# Fitting a Minibinder's Sheet to the Helices of a Phage-Related Protein

A methionine lies on the helical surface of the target, a phage-related protein, offering a flexible, nonpolar side chain to a 63-residue minibinder.

Target sequence: MAQTRQILEANDNVTDTLREAMSHVPPHLAAGVAQKFTALFEMYEEGHDWKVPAQCNVEGDLEARRKFYALKVKQVRCYGWYYRGNFVISHYIYKKQQKLSKADTRAVQENYRAWLQTIGEENE

Starting binder sequence: RFYLLFNFDDYYFFFLETRRGRYVIVFYGDEVYVADRDGDDVSLDDADDEVLEFIRWFRRRYR

Predicted structure:
């Protein structure tokens, strides 16, 4: 019955976005970046919260009263949101610019809306 | 224990857990890189035997 923390993916394209983001990481740094994300996901699933702002930070709004977050490793960002104790990954990017663009925000919002349809829940 | 995290192009990313630690190992063509649980580089000169054996296994099997 206990709440289980899981790392979930909002859609079937998440891994492709990880591949694209990682393709921009210099090869000699790629193992470290991948390991840090693995470690972040494992610590969350083990019940430990991510450190703010070093590991995770609020990045924008999904809708009124709902935020989305970025996990940060080097220049790679993993965007997502919390849902019933789980973290749902929207997509990854390699951050070429210093600030979040409106297009990036819309992409997260679109993934969120599509994800709500897949789980049969809206306005949670 | 090990499993493939993902692969693309010339890359293969593996997670490997040994008696001494947890690692991500990246194969990129003929290159290999190892990161420990903190994400720090592990020199192959300093890698434990289980990591080196995994690397040899991969090179026999995948390229």
């Amino acid at each position: 019955m206990a709440q289980t923390r899981q790392i979930l993916e909002a859609n079937d394209n998440v891994t492709d976005t990880l591949r694209e983001a990682m393709s921009h990481v210099p090869p000699h740094l790629a193992a470290g970046v991948a390991q840090k994300f693995t470690a972040l996901f494992e610590m969350y699933e083990e019940g430990h919260d991510w450190k703010v702002p070093a590991q995770c930070n609020v990045e924008g709004d999904l809708e009124a009263r709902r935020k989305f977050y970025a996990l940060k490793v080097k220049q790679v960002r993993c965007y997502g949101w919390y849902y019933r104790g789980n973290f749902v990954i929207s997509h990854y990017i390699y951050k070429k610019q210093q600030k979040l663009s409106k297009a990036d925000t819309r992409a997260v919002q679109e993934n969120y809306r599509a994800w709500l349809q897949t789980i049969g829940e809206e306005n949670e | 224990r090990f499993y493939l995290l993902f692969n693309f192009d010339d890359y293969y990313f593996f997670f490997l857990e040994t008696r001494r630690g947890r690692y991500v190992i990246v194969f990129y063509g003929d290159e290999v890189y190892v990161a420990d649980r903190d994400g720090d580089d592990v020199s192959l000169d300093d890698a434990d035997d289980e990591v080196l054996e995994f690397i040899r296994w991969f090179r026999r099997r995948y390229r």

That methionine, target M22, meets binder F6, F8 and F13. Nearby, binder Y11, Y28 and Y33 gather around target P27, while binder V24, V26 and A35 cover target A31. The backbones of binder N7 and D36 hydrogen-bond to target R19 and Q35, respectively, and binder R22 forms a salt bridge with target E42.

All structures here are models, so every effect on binding is a prediction rather than a measurement. Each trial mutates the baseline, the best design so far.

## Trial 1: F6Q, F8I, Y23A and R37Q

With F6Q, F8I, Y23A and R37Q, the binder ranks far worse than the starting design, which remains the baseline. Binder F6 and F8 originally cover target M22 and its neighbors, while Y23 and R37 graze target Q35. The variant cannot be placed reliably. Losing both phenylalanine rings is a plausible cause, though no mutation is isolated.

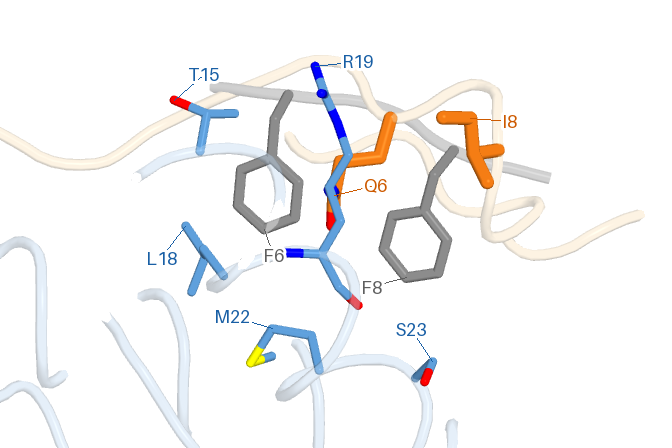
F6Q and F8I, overlaid on the earlier pose, with old side chains gray, new ones orange, and target T15, L18, R19, M22 and S23 blue. Throughout, dashed lines are the polar contacts of just the one model drawn; the text goes by what most predictions agree on, which may be fewer bonds.

## Trial 2: F15D

F15D underperforms in silico and is dropped. On the binder's second strand, the phenylalanine brushes target Q35, whereas the aspartate brushes target T38. Such faint contacts explain little, but a carboxylate may be unwelcome near the target's acidic E42.

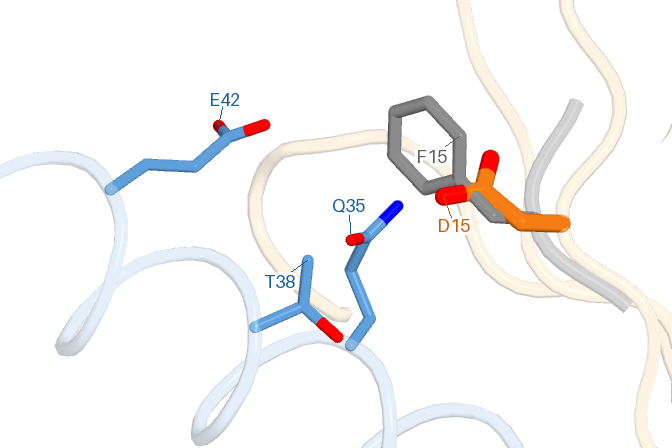
F15D beside target Q35, T38 and E42.

## Trial 3: F2R, L5V, N7Y and R37S

The combination of F2R, L5V, N7Y and R37S ranks far worse and is discarded. In the baseline, binder N7 bonds through its backbone to target R19, binder R37 skims target Q35 and A39, and binder F2 and L5 make no lasting contact. No dependable binding geometry remains, perhaps because the first-strand mutations disturb the segment carrying binder F6 and F8.

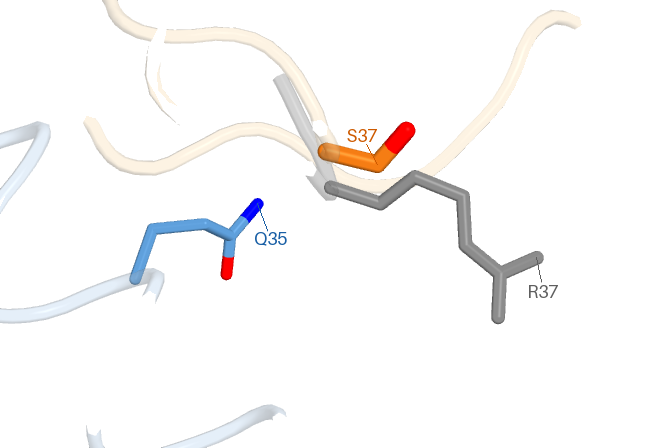
R37S near target Q35.

## Trial 4: Y28H

Y28H outperforms the baseline in silico and is carried forward. Both rings at this third-strand position rest against target P27. Histidine preserves a flat face for the proline while being smaller, which may suit the spot, although the unchanged contact does not explain the gain.

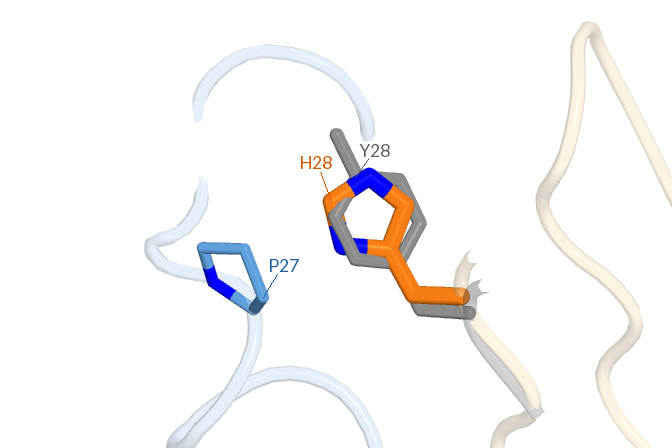
Y28H with target P27.

## Trial 5: L5Q

L5Q alone underperforms by a wide margin in silico, so leucine stays. Binder L5 only grazes target T38, yet the glutamine variant has no reliable placement. The effect is probably indirect: a nonpolar side chain here may help hold the first strand in the binder's fold.

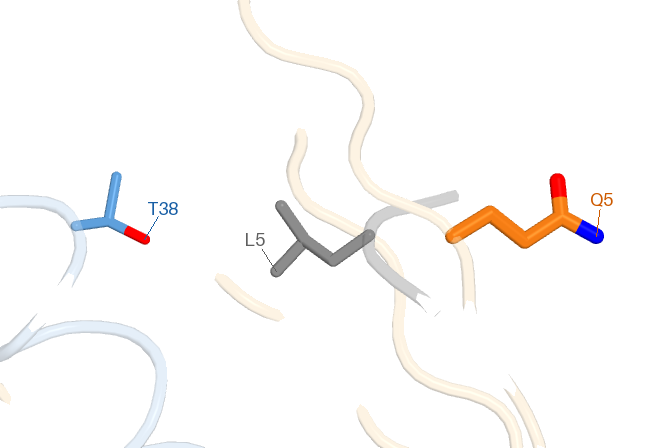
L5Q near target T38.

## Trial 6: F8H

The F8H variant ranks far worse and is set aside. Binder F8 lies across target R19, M22 and S23, and with histidine the modeled complex becomes uncertain. The methionine and the aliphatic stem of the arginine appear to favor a large hydrophobic ring over a smaller, polar one.

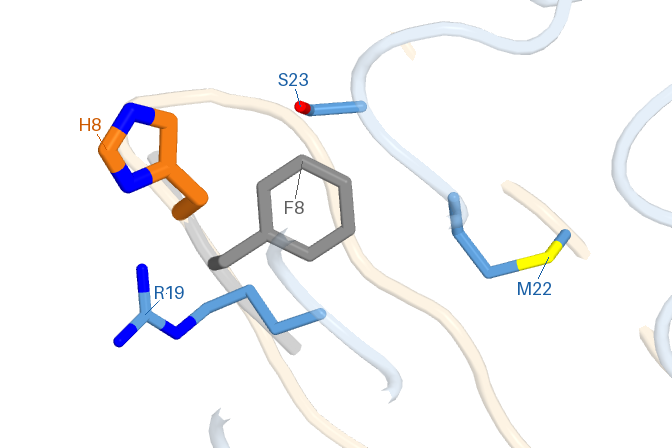
F8H with target R19, M22 and S23.

## Trial 7: F6L, R37E, D38N and V51T

Together, F6L, R37E, D38N and V51T rank better, and all enter the baseline. Binder L6 keeps the phenylalanine's contacts with target L18 and M22 and adds R19, suggesting that a branched side chain fits this helix well. Binder loop positions 37 and 38 still skim target Q35 and K36, respectively, and helix position 51 stays off the interface. The leucine makes the most visible change, but the gain belongs to the group.

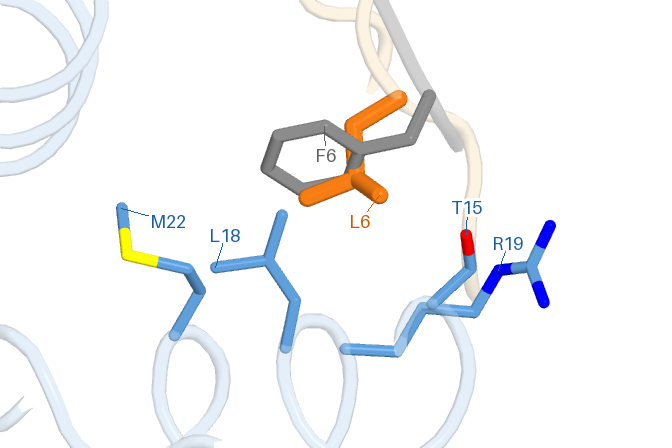
F6L among target T15, L18, R19 and M22.

## Trial 8: A35E and G39Y

Pairing A35E with G39Y gives a design that ranks far worse, and neither is kept. Binder A35 sits against target A31, and binder G39 passes lightly over target G32, Q35 and K36. The variant finds no convincing pose. So close an approach probably leaves little room for a charged glutamate or a bulky tyrosine, and either could be responsible.

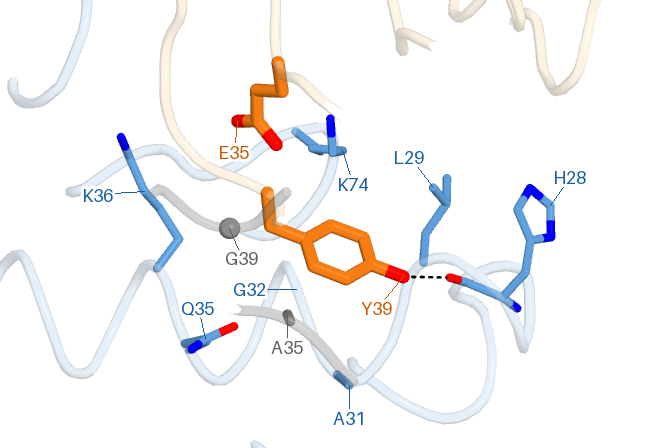
A35E and G39Y with target residues including A31, G32, Q35 and K36.

## Trial 9: Y23F and D45E

Y23F with D45E ranks about level with the baseline, which is retained. Binder position 23 touches target Q35 lightly with or without its hydroxyl, and loop position 45 keeps its charge and has no regular target partner.

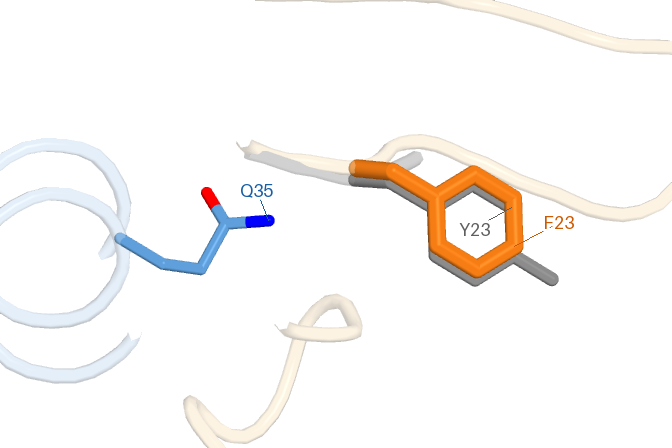
Y23F beside target Q35.

## Trial 10: L5Q, F8Q and F15Y

A design carrying L5Q, F8Q and F15Y underperforms heavily in silico and goes no further. Beforehand, binder F8 covers target R19, M22 and S23, while binder L5 and F15 brush target T38. Afterward, the pose is unresolved. L5Q is damaging alone and F8Q removes a hydrophobic ring, so little can be inferred about F15Y.

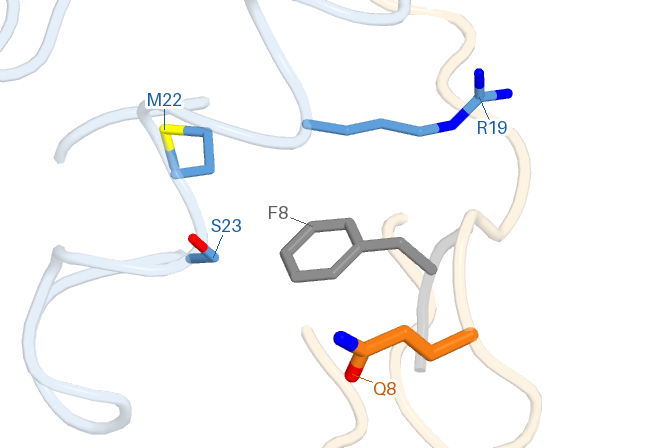
F8Q, superimposed on the earlier pose, with target R19, M22 and S23.

## Trial 11: N7S, Y12F and E31R

N7S, Y12F and E31R jointly outperform the baseline in silico and are adopted. Binder S7 retains the hydrogen bond to target R19, as a bond made by the backbone can survive a change of side chain. Binder positions 12 and 31 have no persistent target contact before or after, leaving the improvement unexplained.

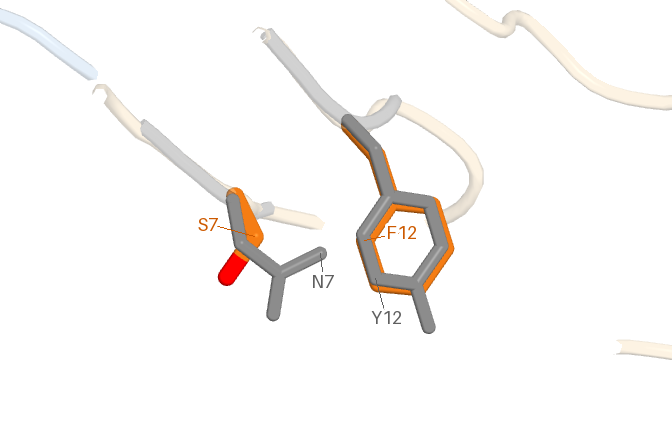
N7S and Y12F on the binder, with no target residue close enough to be drawn.

## Trial 12: F13M, H28S and Y33S

The binder ranks far worse with F13M, H28S and Y33S, and the baseline stands. Binder F13 spans target M22, A30 and A34, while binder H28 and Y33 flank target P27, with the tyrosine also reaching the target's own H28. Without these rings, the binder cannot be positioned with confidence. Serines are probably too small to enclose the proline, and methionine lacks a rigid face, but the effects cannot be separated.

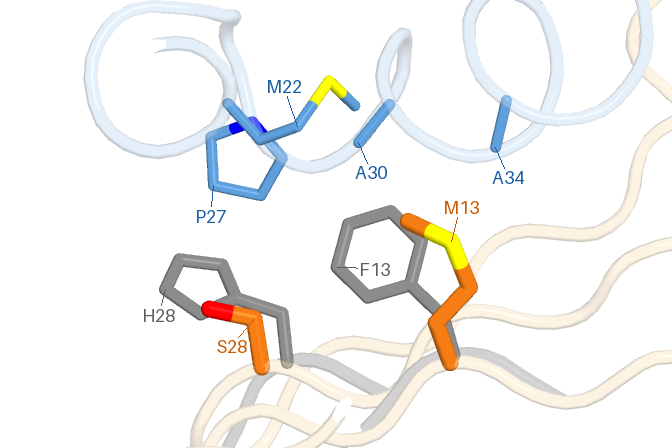
F13M and H28S with target M22, P27, A30 and A34.

## Trial 13: F8L and E37D

F8L plus E37D underperforms sharply in silico and is rejected. Binder F8 leans on target R19, M22 and S23, whereas binder E37 merely grazes target Q35. The variant has no trustworthy pose. F8L is the likelier cause, which would mean that hydrophobicity without the ring's breadth is insufficient here.

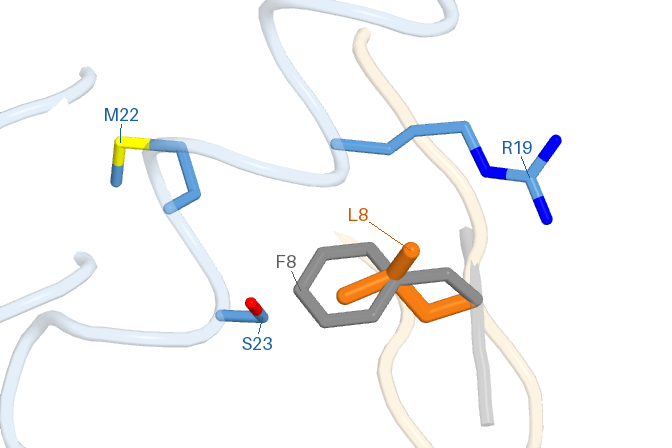
F8L beside target R19, M22 and S23.

## Trial 14: Y23F and V26K

Combined, Y23F and V26K rank far worse, leaving the baseline unchanged. Binder Y23 skims target Q35 and binder V26 presses against target A31, but the variant's placement is uncertain. Since Y23F is tolerated in trial 9, suspicion falls on the lysine, which would put a long, charged side chain into a snug nonpolar contact.

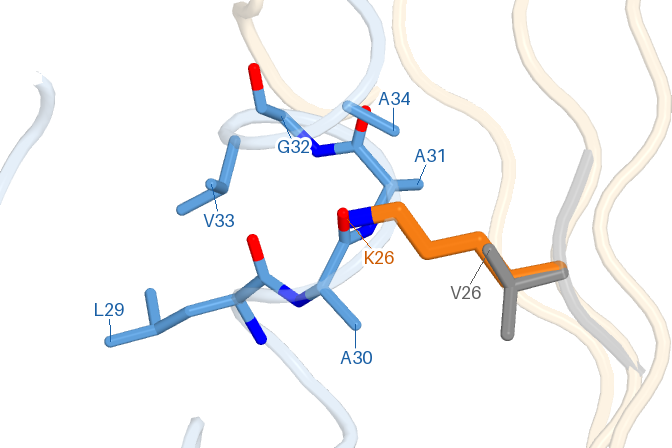
V26K, laid onto the earlier pose, with target L29 through A34.

## Trial 15: L6V, F13Y and G39L

The set L6V, F13Y and G39L greatly underperforms in silico and is not retained. Binder L6 and F13 share target M22, and binder G39 skirts target G32, Q35 and K36. No credible pose survives the mutations. Valine may fall short, tyrosine may bury a hydroxyl, or leucine may crowd the helix, and this trial cannot distinguish among them.

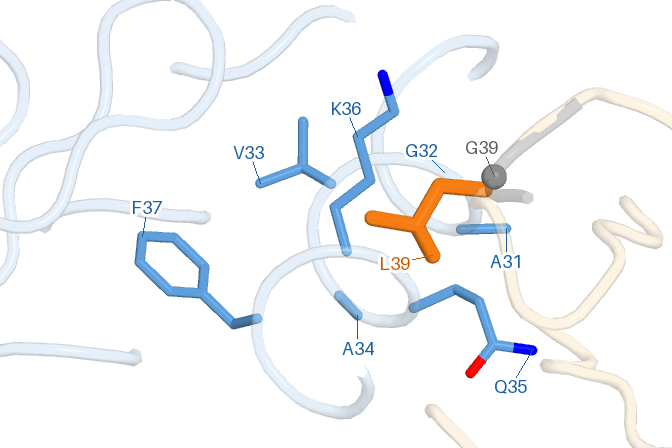
G39L, overlaid on the earlier pose, along target A31 through F37.

## Trial 16: R1G and D41N

With R1G and D41N, the design ranks better and becomes the baseline. Binder D41 has only a glancing contact with target H28, whereas N41 hydrogen-bonds to that residue's backbone. An amide can donate a hydrogen bond, which a carboxylate cannot, and this may underlie the gain. Binder position 1 stays clear of the target, though R1G could contribute indirectly.

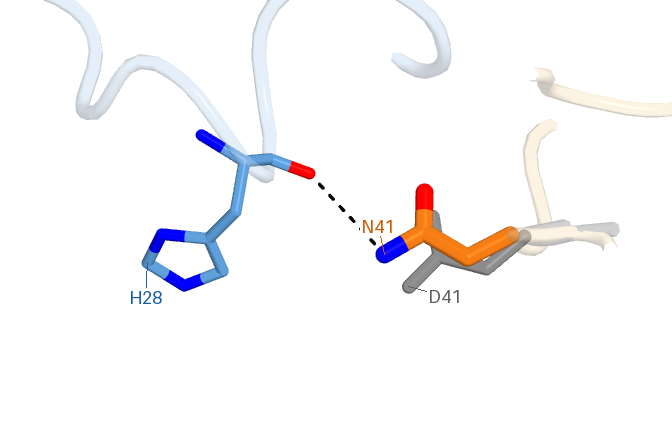
D41N next to target H28.

## Trial 17: Y23F

On its own, Y23F ranks about the same as the baseline and is not adopted. Either ring makes marginal contact with target Q35, so the hydroxyl seems dispensable, in agreement with trial 9.

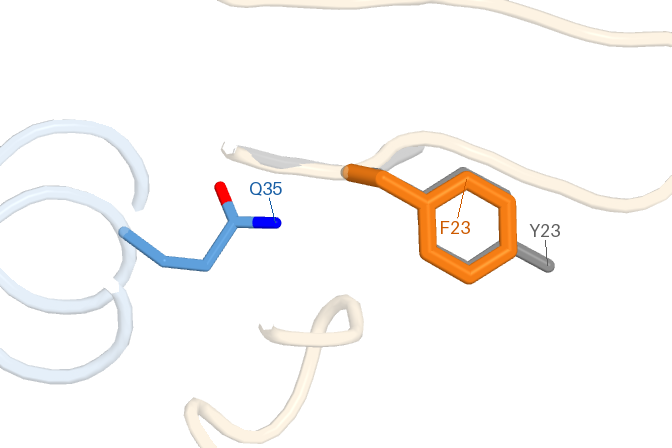
Y23F with target Q35.

## Trial 18: F15L

F15L leaves the ranking essentially unchanged, and phenylalanine stays. Binder F15 now rests on target T38, while leucine only brushes target Q35 and T38. Read alongside F15D, this suggests that the position accepts a smaller nonpolar side chain more readily than a negative charge.

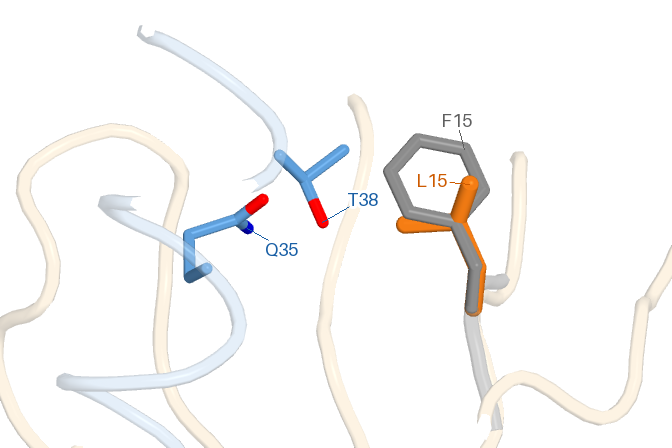
F15L near target Q35 and T38.

## Trial 19: D45E, A47V and L52A

D45E, A47V and L52A together perform on a par with the baseline in silico and are left out. Binder positions 45 and 47 lie in a loop and 52 in the helix. None engages the target steadily in either design, consistent with the neutral result.

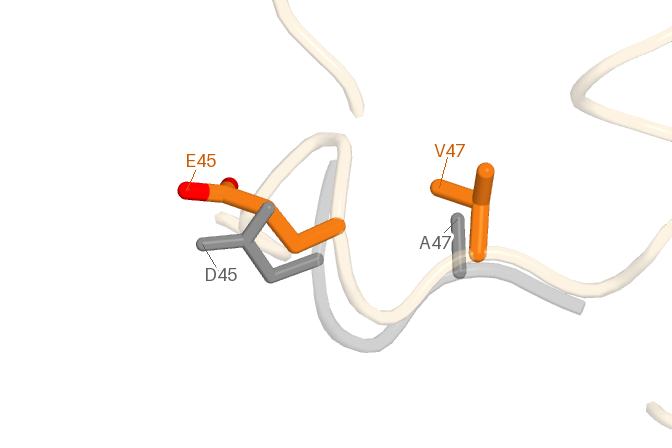
D45E and A47V, with no target residue near enough to be shown.

## The final design

The best design overall comes from trial 16 and carries R1G, F6L, N7S, Y12F, Y28H, E31R, R37E, D38N, D41N and V51T. It ranks far better than the start, and its interface is predicted with confidence.

Final binder sequence: GFYLLLSFDDYFFFFLETRRGRYVIVFHGDRVYVADENGDNVSLDDADDETLEFIRWFRRRYR

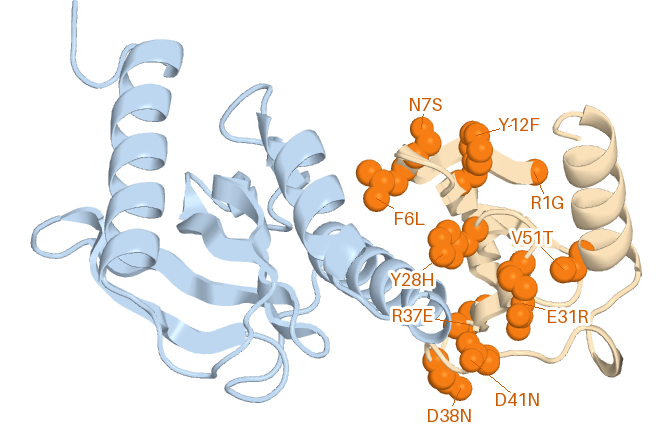
The final complex, with the target pale blue, the binder pale orange, and side chains that differ from the start as orange spheres.

## What this target wants from a binder

The predictions favor a hydrophobic cover for target M22, made of binder L6, F8 and F13. The evidence is clearest for F8, since every variant replacing it ranks far worse, including histidine alone. Around target P27 they favor rings, supplied by binder Y11, H28 and Y33, with histidine preferred to tyrosine at 28. Over target A31, the favored design keeps compact nonpolar side chains at binder V24, V26 and A35, with glycine nearby at 39.

Polar contacts complete the modeled interface. The backbone of binder S7 bonds to target R19, and those of binder R22 and D36 bond to target Q35. Binder R22 also pairs with target E42, while the amide of binder N41 reaches the backbone of target H28.

For predicted binding, it appears best to avoid polar replacements at binder positions 5 and 8 and a negative charge at 15. Combined mutations also argue, less directly, against long charged side chains at 26 and 35, bulk at 39, and stripping away the rings around target M22 and P27.